User: The target is a flavodoxin domain-containing protein from Thermoprotei, possibly just one domain of it, and the binder is a 94-residue minibinder.

Target: MMRAVIVYDTWRPRGATTTIASWIAEELRLSGFEALAVRAGEAGLGHVELLVAGSPVYFERLLPSVLKIVRSAEVSTAVFVVCYAARLGDRGLRYAKAMYLRKMEEAAGDRLIESHVFKGCLRKPPKGEEEKARKWARSILERIVLA

Starting binder: SFEEEIDAAISRFSRNPGQNPEAAARAVRKAFRRLARKSGLDSPRFERALARLERMLRSGDPDEDAVIALLHQLADLLEEMIDRFERRRRRRRQ

What does the site look like?

Expert: It spans the target's helical residues Y84, R87, L88, R91 and Y95, and loops carrying R12, V57, F59, L122 and R123. The binder faces it with its first and fourth helices. All structures and outcomes here are computed predictions and may not reflect real binding. Each design is compared with the template, the best design so far.

User: Could D83G cost the binder some of its predicted grip?

Expert: Yes, the modelled grip loosens, and the template stays. D83, in the binder's fourth helix, only grazes the target's W11, and the variant has no reliable placement. That contact explains little, but glycine may destabilize the helix.

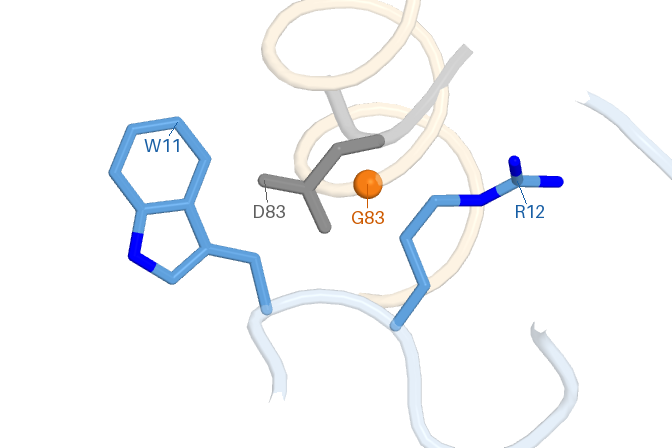
D83G near the target's W11 and R12, with the old side chain gray, the new one orange and target residues blue. Only one of the repeated predictions is pictured each time, with dashes for its possible hydrogen bonds; the text counts only contacts that most of the models share.

User: In what direction, if any, would I68H move binding?

Expert: Downward, in the prediction, so it is dropped. The binder's I68 rests against the target's L88, R91, G92 and Y95. Histidine gives no dependable pose, perhaps because a flat, polar ring fits this largely nonpolar patch poorly.

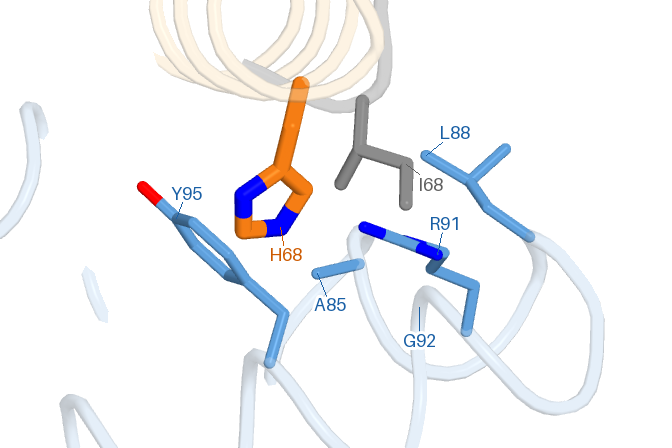
I68H overlaid on the template's pose, with the target's L88, R91 and Y95.

User: If I introduce I6F and Q73K, does binding go down?

Expert: No, it is predicted to go up, and this becomes the template. In the binder's first helix, I6 touches the target's L122, whereas F6 also reaches Y84. The binder's I10 gains contact with the target's L88, while position 73 makes no lasting contact either way. The larger ring plausibly helps, though neither edit is isolated.

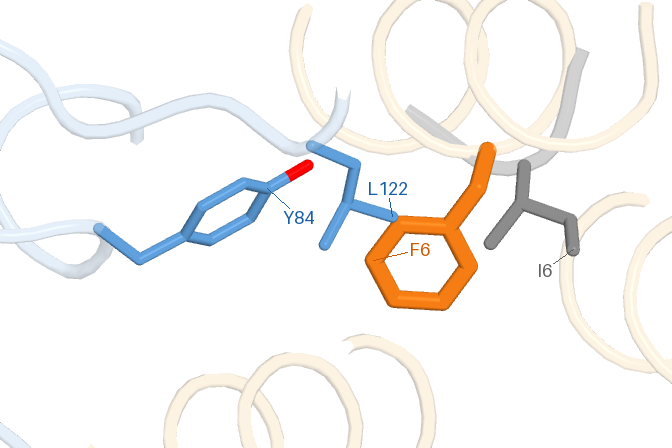
I6F with the target's Y84 and L122.

User: If the template acquires D7G, which way would binding move?

Expert: Downward is the prediction, so D7 stays. This binder aspartate hydrogen-bonds to the target's Y84 and the backbone of L122, and lies against R87 and C121. Glycine cannot make side-chain bonds and favors helices less, which may explain why its pose is uncertain.

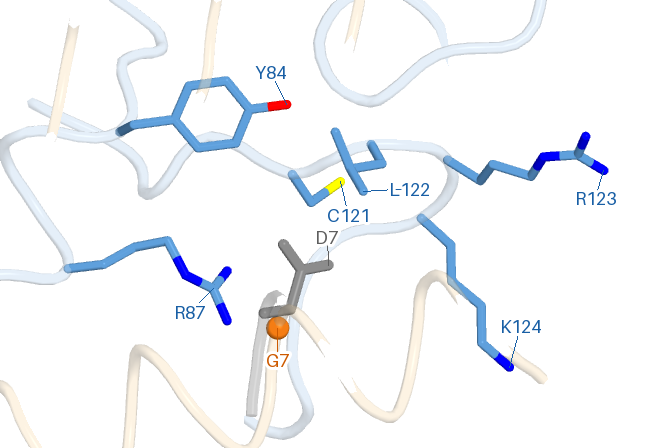
D7G with the target's Y84, R87, C121 and L122.

User: Is the A75N, E86Q version a better binder than the template?

Expert: No, it is predicted to be far poorer, has no trustworthy pose and is discarded. The binder's A75 sits against the target's Y84, while its E86 only brushes the target's R12. Asparagine may crowd the tyrosine, but the lost charge at 86 could matter too.

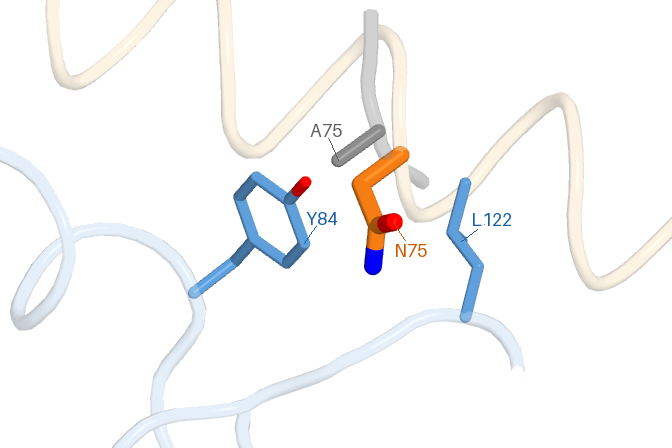
A75N overlaid on the template's pose, with the target's Y84 and L122.

User: Should the I68F, I82V variant bind worse than the template?

Expert: Yes, much worse in the model, so neither edit is kept. The binder's I68 fits by the target's L88 and Y95, and its I82 touches the target's L122. The variant cannot be placed reliably. Phenylalanine may be too bulky, valine too short, or both.

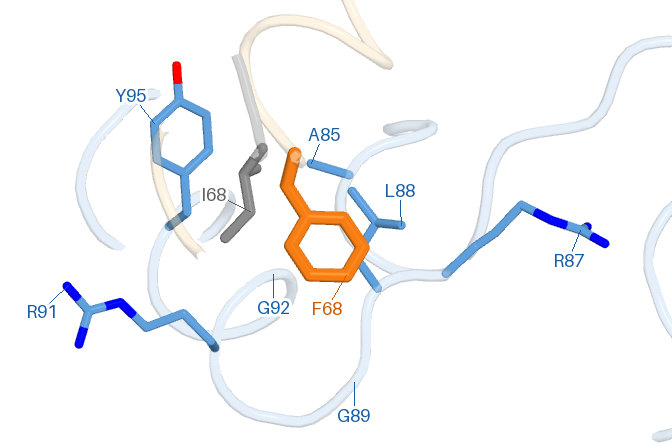
I68F overlaid on the template's pose, with the target's L88, R91, G92 and Y95.

User: Could E3A with D76N weaken the modelled grip?

Expert: No, the predicted grip tightens, making this the template. The binder's A3 still touches the target's L122 and R123. Its N76 keeps the aspartate's packing and hydrogen bond to the target's F59, but loses Y58. These contacts don't explain the gain. Removing charge beside nonpolar side chains might help at either position.

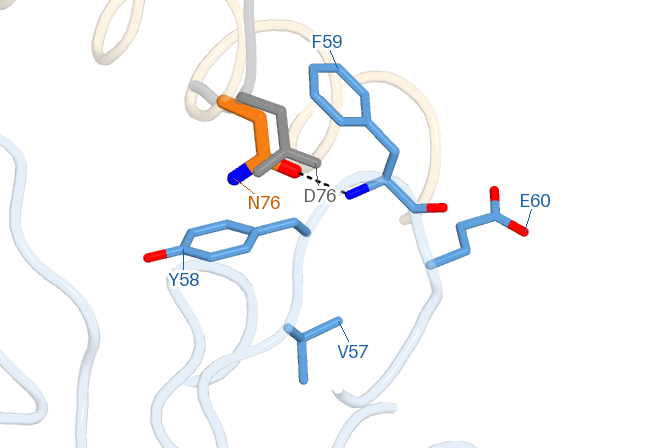
D76N with the target's V57, Y58, F59 and E60.

User: Which way, if any, would I68H move binding on this template?

Expert: Sharply downward, by prediction, so I68 remains. The binder's isoleucine still covers the target's L88, R91, G92 and Y95, and histidine again leaves the pose unresolved. Seeing this in both backgrounds suggests a real preference in the model for the aliphatic side chain.

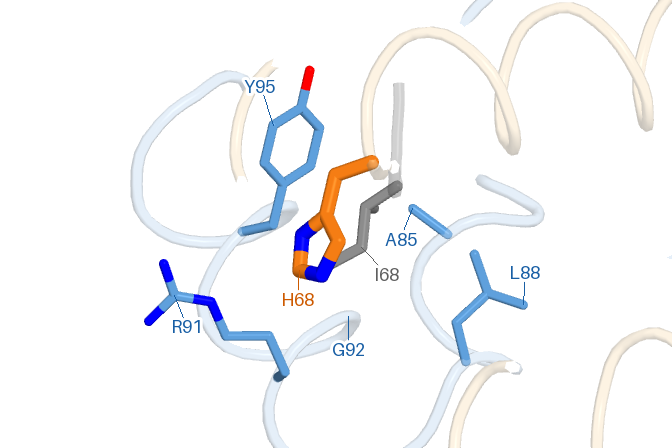
I68H overlaid on the template's pose, with the target's A85, L88, R91 and Y95.

User: If I introduce A75T, does binding drop?

Expert: Yes, predicted binding drops, and A75 stays. Threonine touches the target's Y84 just as alanine does, and the binder's D7 even gains contacts with the target's R87, C121 and L122, so the contacts don't explain the loss. Like asparagine, threonine is larger, more polar and less suited to a helix than alanine.

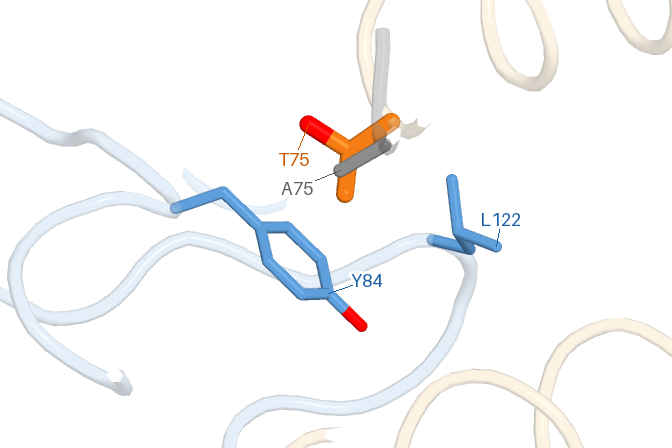
A75T with the target's Y84 and L122.

User: Supposing the template takes on L77I, where would binding go?

Expert: Probably nowhere; the prediction stays about flat, and the template is unchanged. Both side chains lie against the target's F59, which also gains contact with the binder's R45. This spot seems to accept either aliphatic shape.

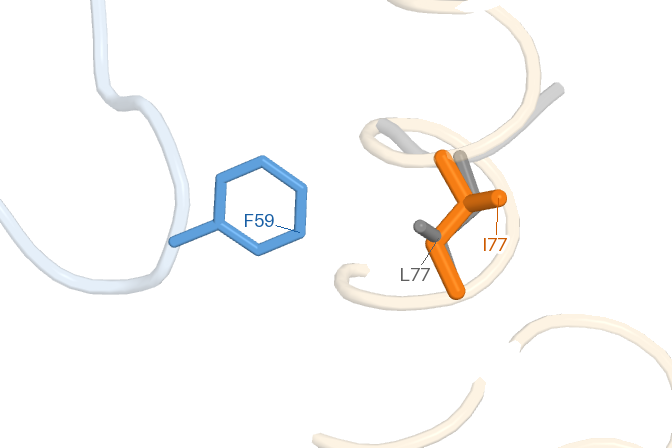
L77I with the target's F59.

User: Is the E86W version a better binder?

Expert: No, it is expected to be much poorer and is set aside. In this template, the binder's E86 forms a salt bridge with the target's R123. Tryptophan gives no settled pose, presumably because it replaces that charge pairing with neutral bulk.

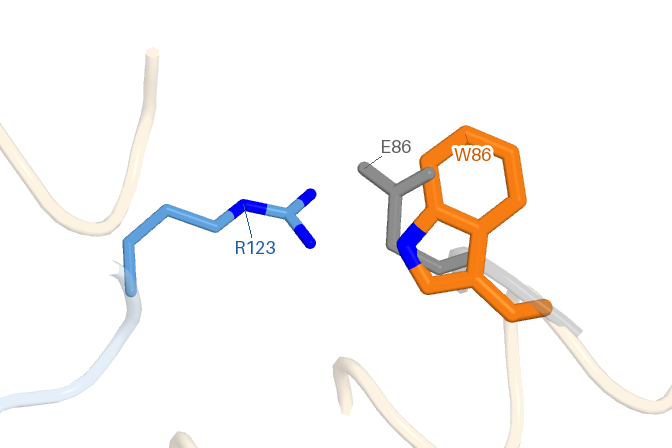
E86W with the target's R123.

User: Should the L78F variant bind worse than the template?

Expert: No, it is predicted to bind far better and becomes the template. Binder position 78 contacts the target's L122 before and after, but the ring offers more nonpolar surface. The binder's E79 and D83 gain salt bridges with the target's R123, although N76 loses its hydrogen bond to the target's F59. Phenylalanine may seat the helix so that those charges meet.

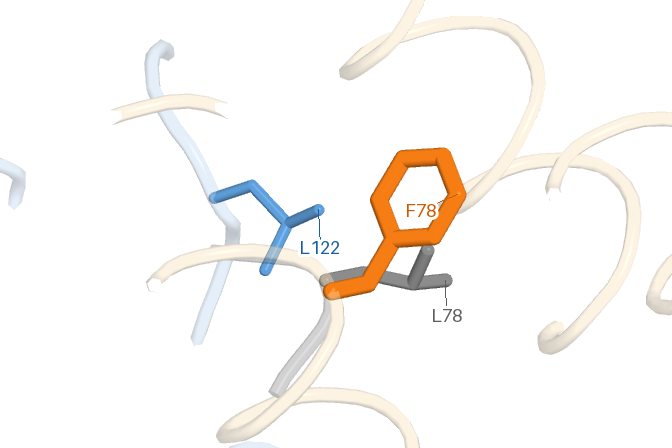
L78F with the target's L122.

User: Could P21L with H72F cost the binder some predicted grip?

Expert: Yes, the modelled grip loosens greatly, so both are dropped. P21, in the binder's second helix, has no regular target contact, while its H72 nestles against the target's V57 and Y84. The variant has no clear pose. Phenylalanine may be too large or nonpolar there, though replacing proline could also affect the fold.

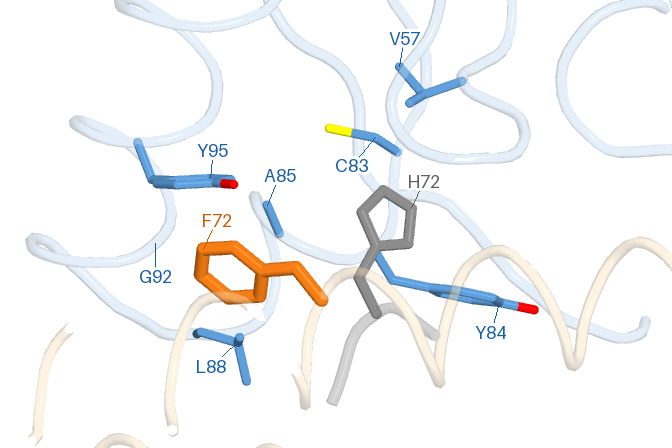
H72F with the target's V57, Y84 and A85.

User: In what direction would L77I with M81L move binding?

Expert: In neither; predicted binding roughly stays put, and so does the template. The binder's I77 keeps leucine's contact with the target's F59, and position 81 has no consistent target contact before or after. F59 gains packing from the binder's R45 and a hydrogen bond from its N76, with no evident benefit.

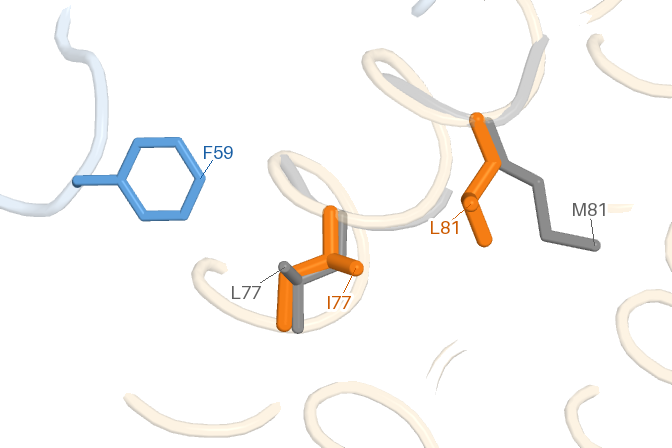
L77I and M81L with the target's F59.

User: If I introduce N76Q and E79H, does binding go down?

Expert: Yes, it falls steeply in the prediction, and neither is kept. The binder's N76 touches the target's F59, while its E79 touches L122 and pairs with R12 and R123 on the target. The variant's placement is uncertain. Losing the acid between those arginines is a likely cause, but the longer glutamine may contribute.

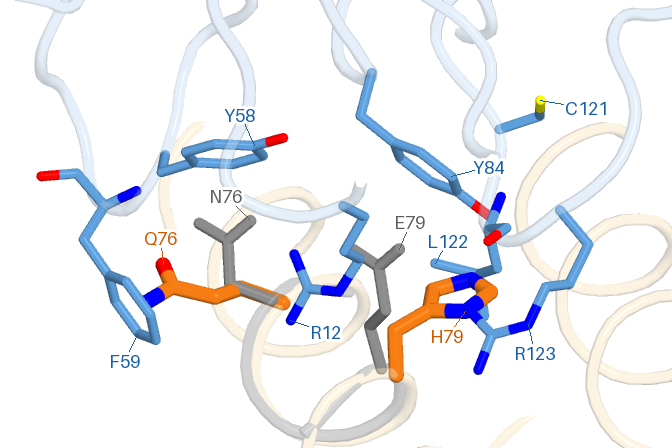
N76Q and E79H overlaid on the template's pose, with the target's R12, F59, L122 and R123.

User: If the template acquires E64G and D65I, which way would binding move?

Expert: Far downward, the model suggests, so both acids stay. Each forms a salt bridge with the target's R91. The binder's G64 merely skims that arginine, and its I65 keeps only the contact with the target's Y95. The binder's S11 also loses its hydrogen bond to the target's R87. Leaving R91 unpaired probably matters, though the edits cannot be separated.

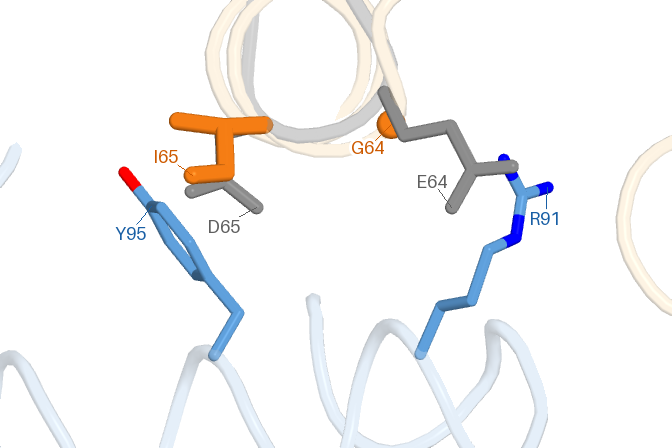
E64G and D65I with the target's R91 and Y95.

User: Is the E4D, H72F version better than the template?

Expert: No, it is a much poorer predicted binder and is discarded, with no reliable pose. The binder's E4 has no stable target contact in this template, so suspicion falls again on replacing H72 against the target's V57 and Y84.

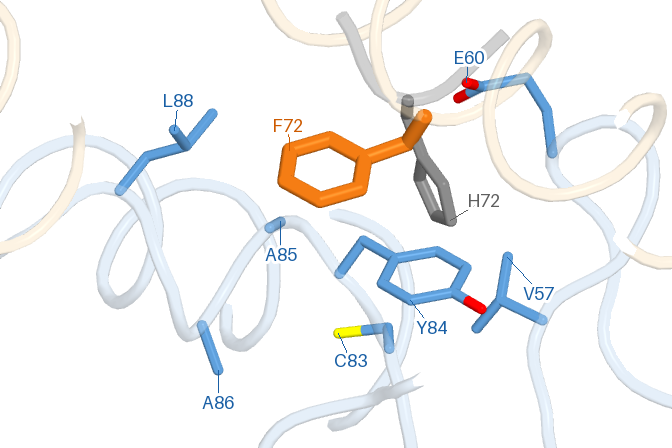
H72F with the target's V57, E60 and Y84.

User: Should the A69T, H72F variant bind worse?

Expert: Yes, far worse by prediction, so the template stands. The binder's A69 only grazes the target's E60 and Y95, while H72 meets V57 and Y84 on the target. The pose is again unresolved. H72F is never tested alone, but it is the common factor in three large predicted losses.

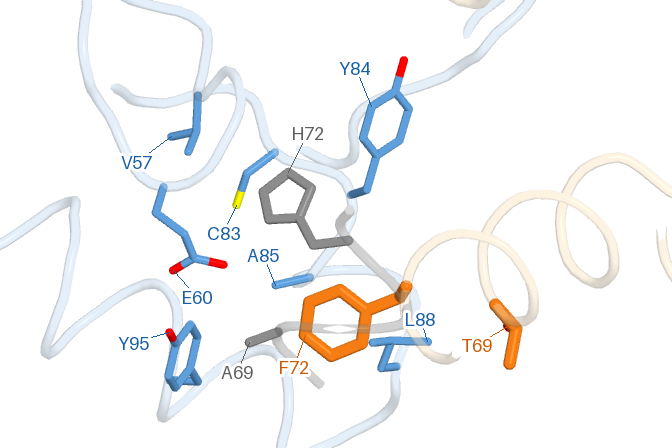
A69T and H72F with the target's V57, E60, Y84 and Y95.

User: Which design is best overall, and what does this target want?

Expert: The best carries E3A, I6F, Q73K, D76N and L78F. It is predicted to bind far better than the start, with a confidently modelled interface.

Final binder: SFAEEFDAAISRFSRNPGQNPEAAARAVRKAFRRLARKSGLDSPRFERALARLERMLRSGDPDEDAVIALLHKLANLFEEMIDRFERRRRRRRQ

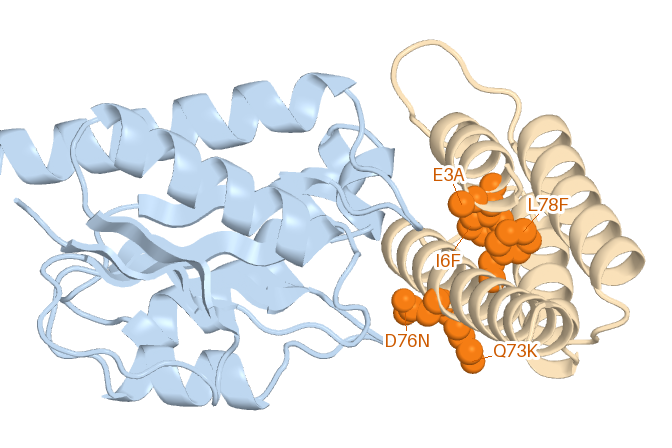
The whole final complex, with the target pale blue, the binder pale orange and side chains that differ from the start as orange spheres.

The predictions favor nonpolar packing on the target's Y84, L88 and L122, bordered by acids facing its arginines. On the binder, that means phenylalanine at 78 and probably at 6, isoleucine at 68, histidine at 72, a small alanine at 75 and a hydrogen-bonding aspartate at 7. Either leucine or isoleucine suits binder position 77, against the target's F59.

They also favor keeping the binder's E64 and D65 opposite the target's R91, and its E79, D83 and E86 near the target's R12 and R123. The changes to avoid in the binder are removing those acids, putting glycine in the contact helices, placing rings at 68, using phenylalanine at 72 and enlarging 75, though several of these lessons rest on paired edits.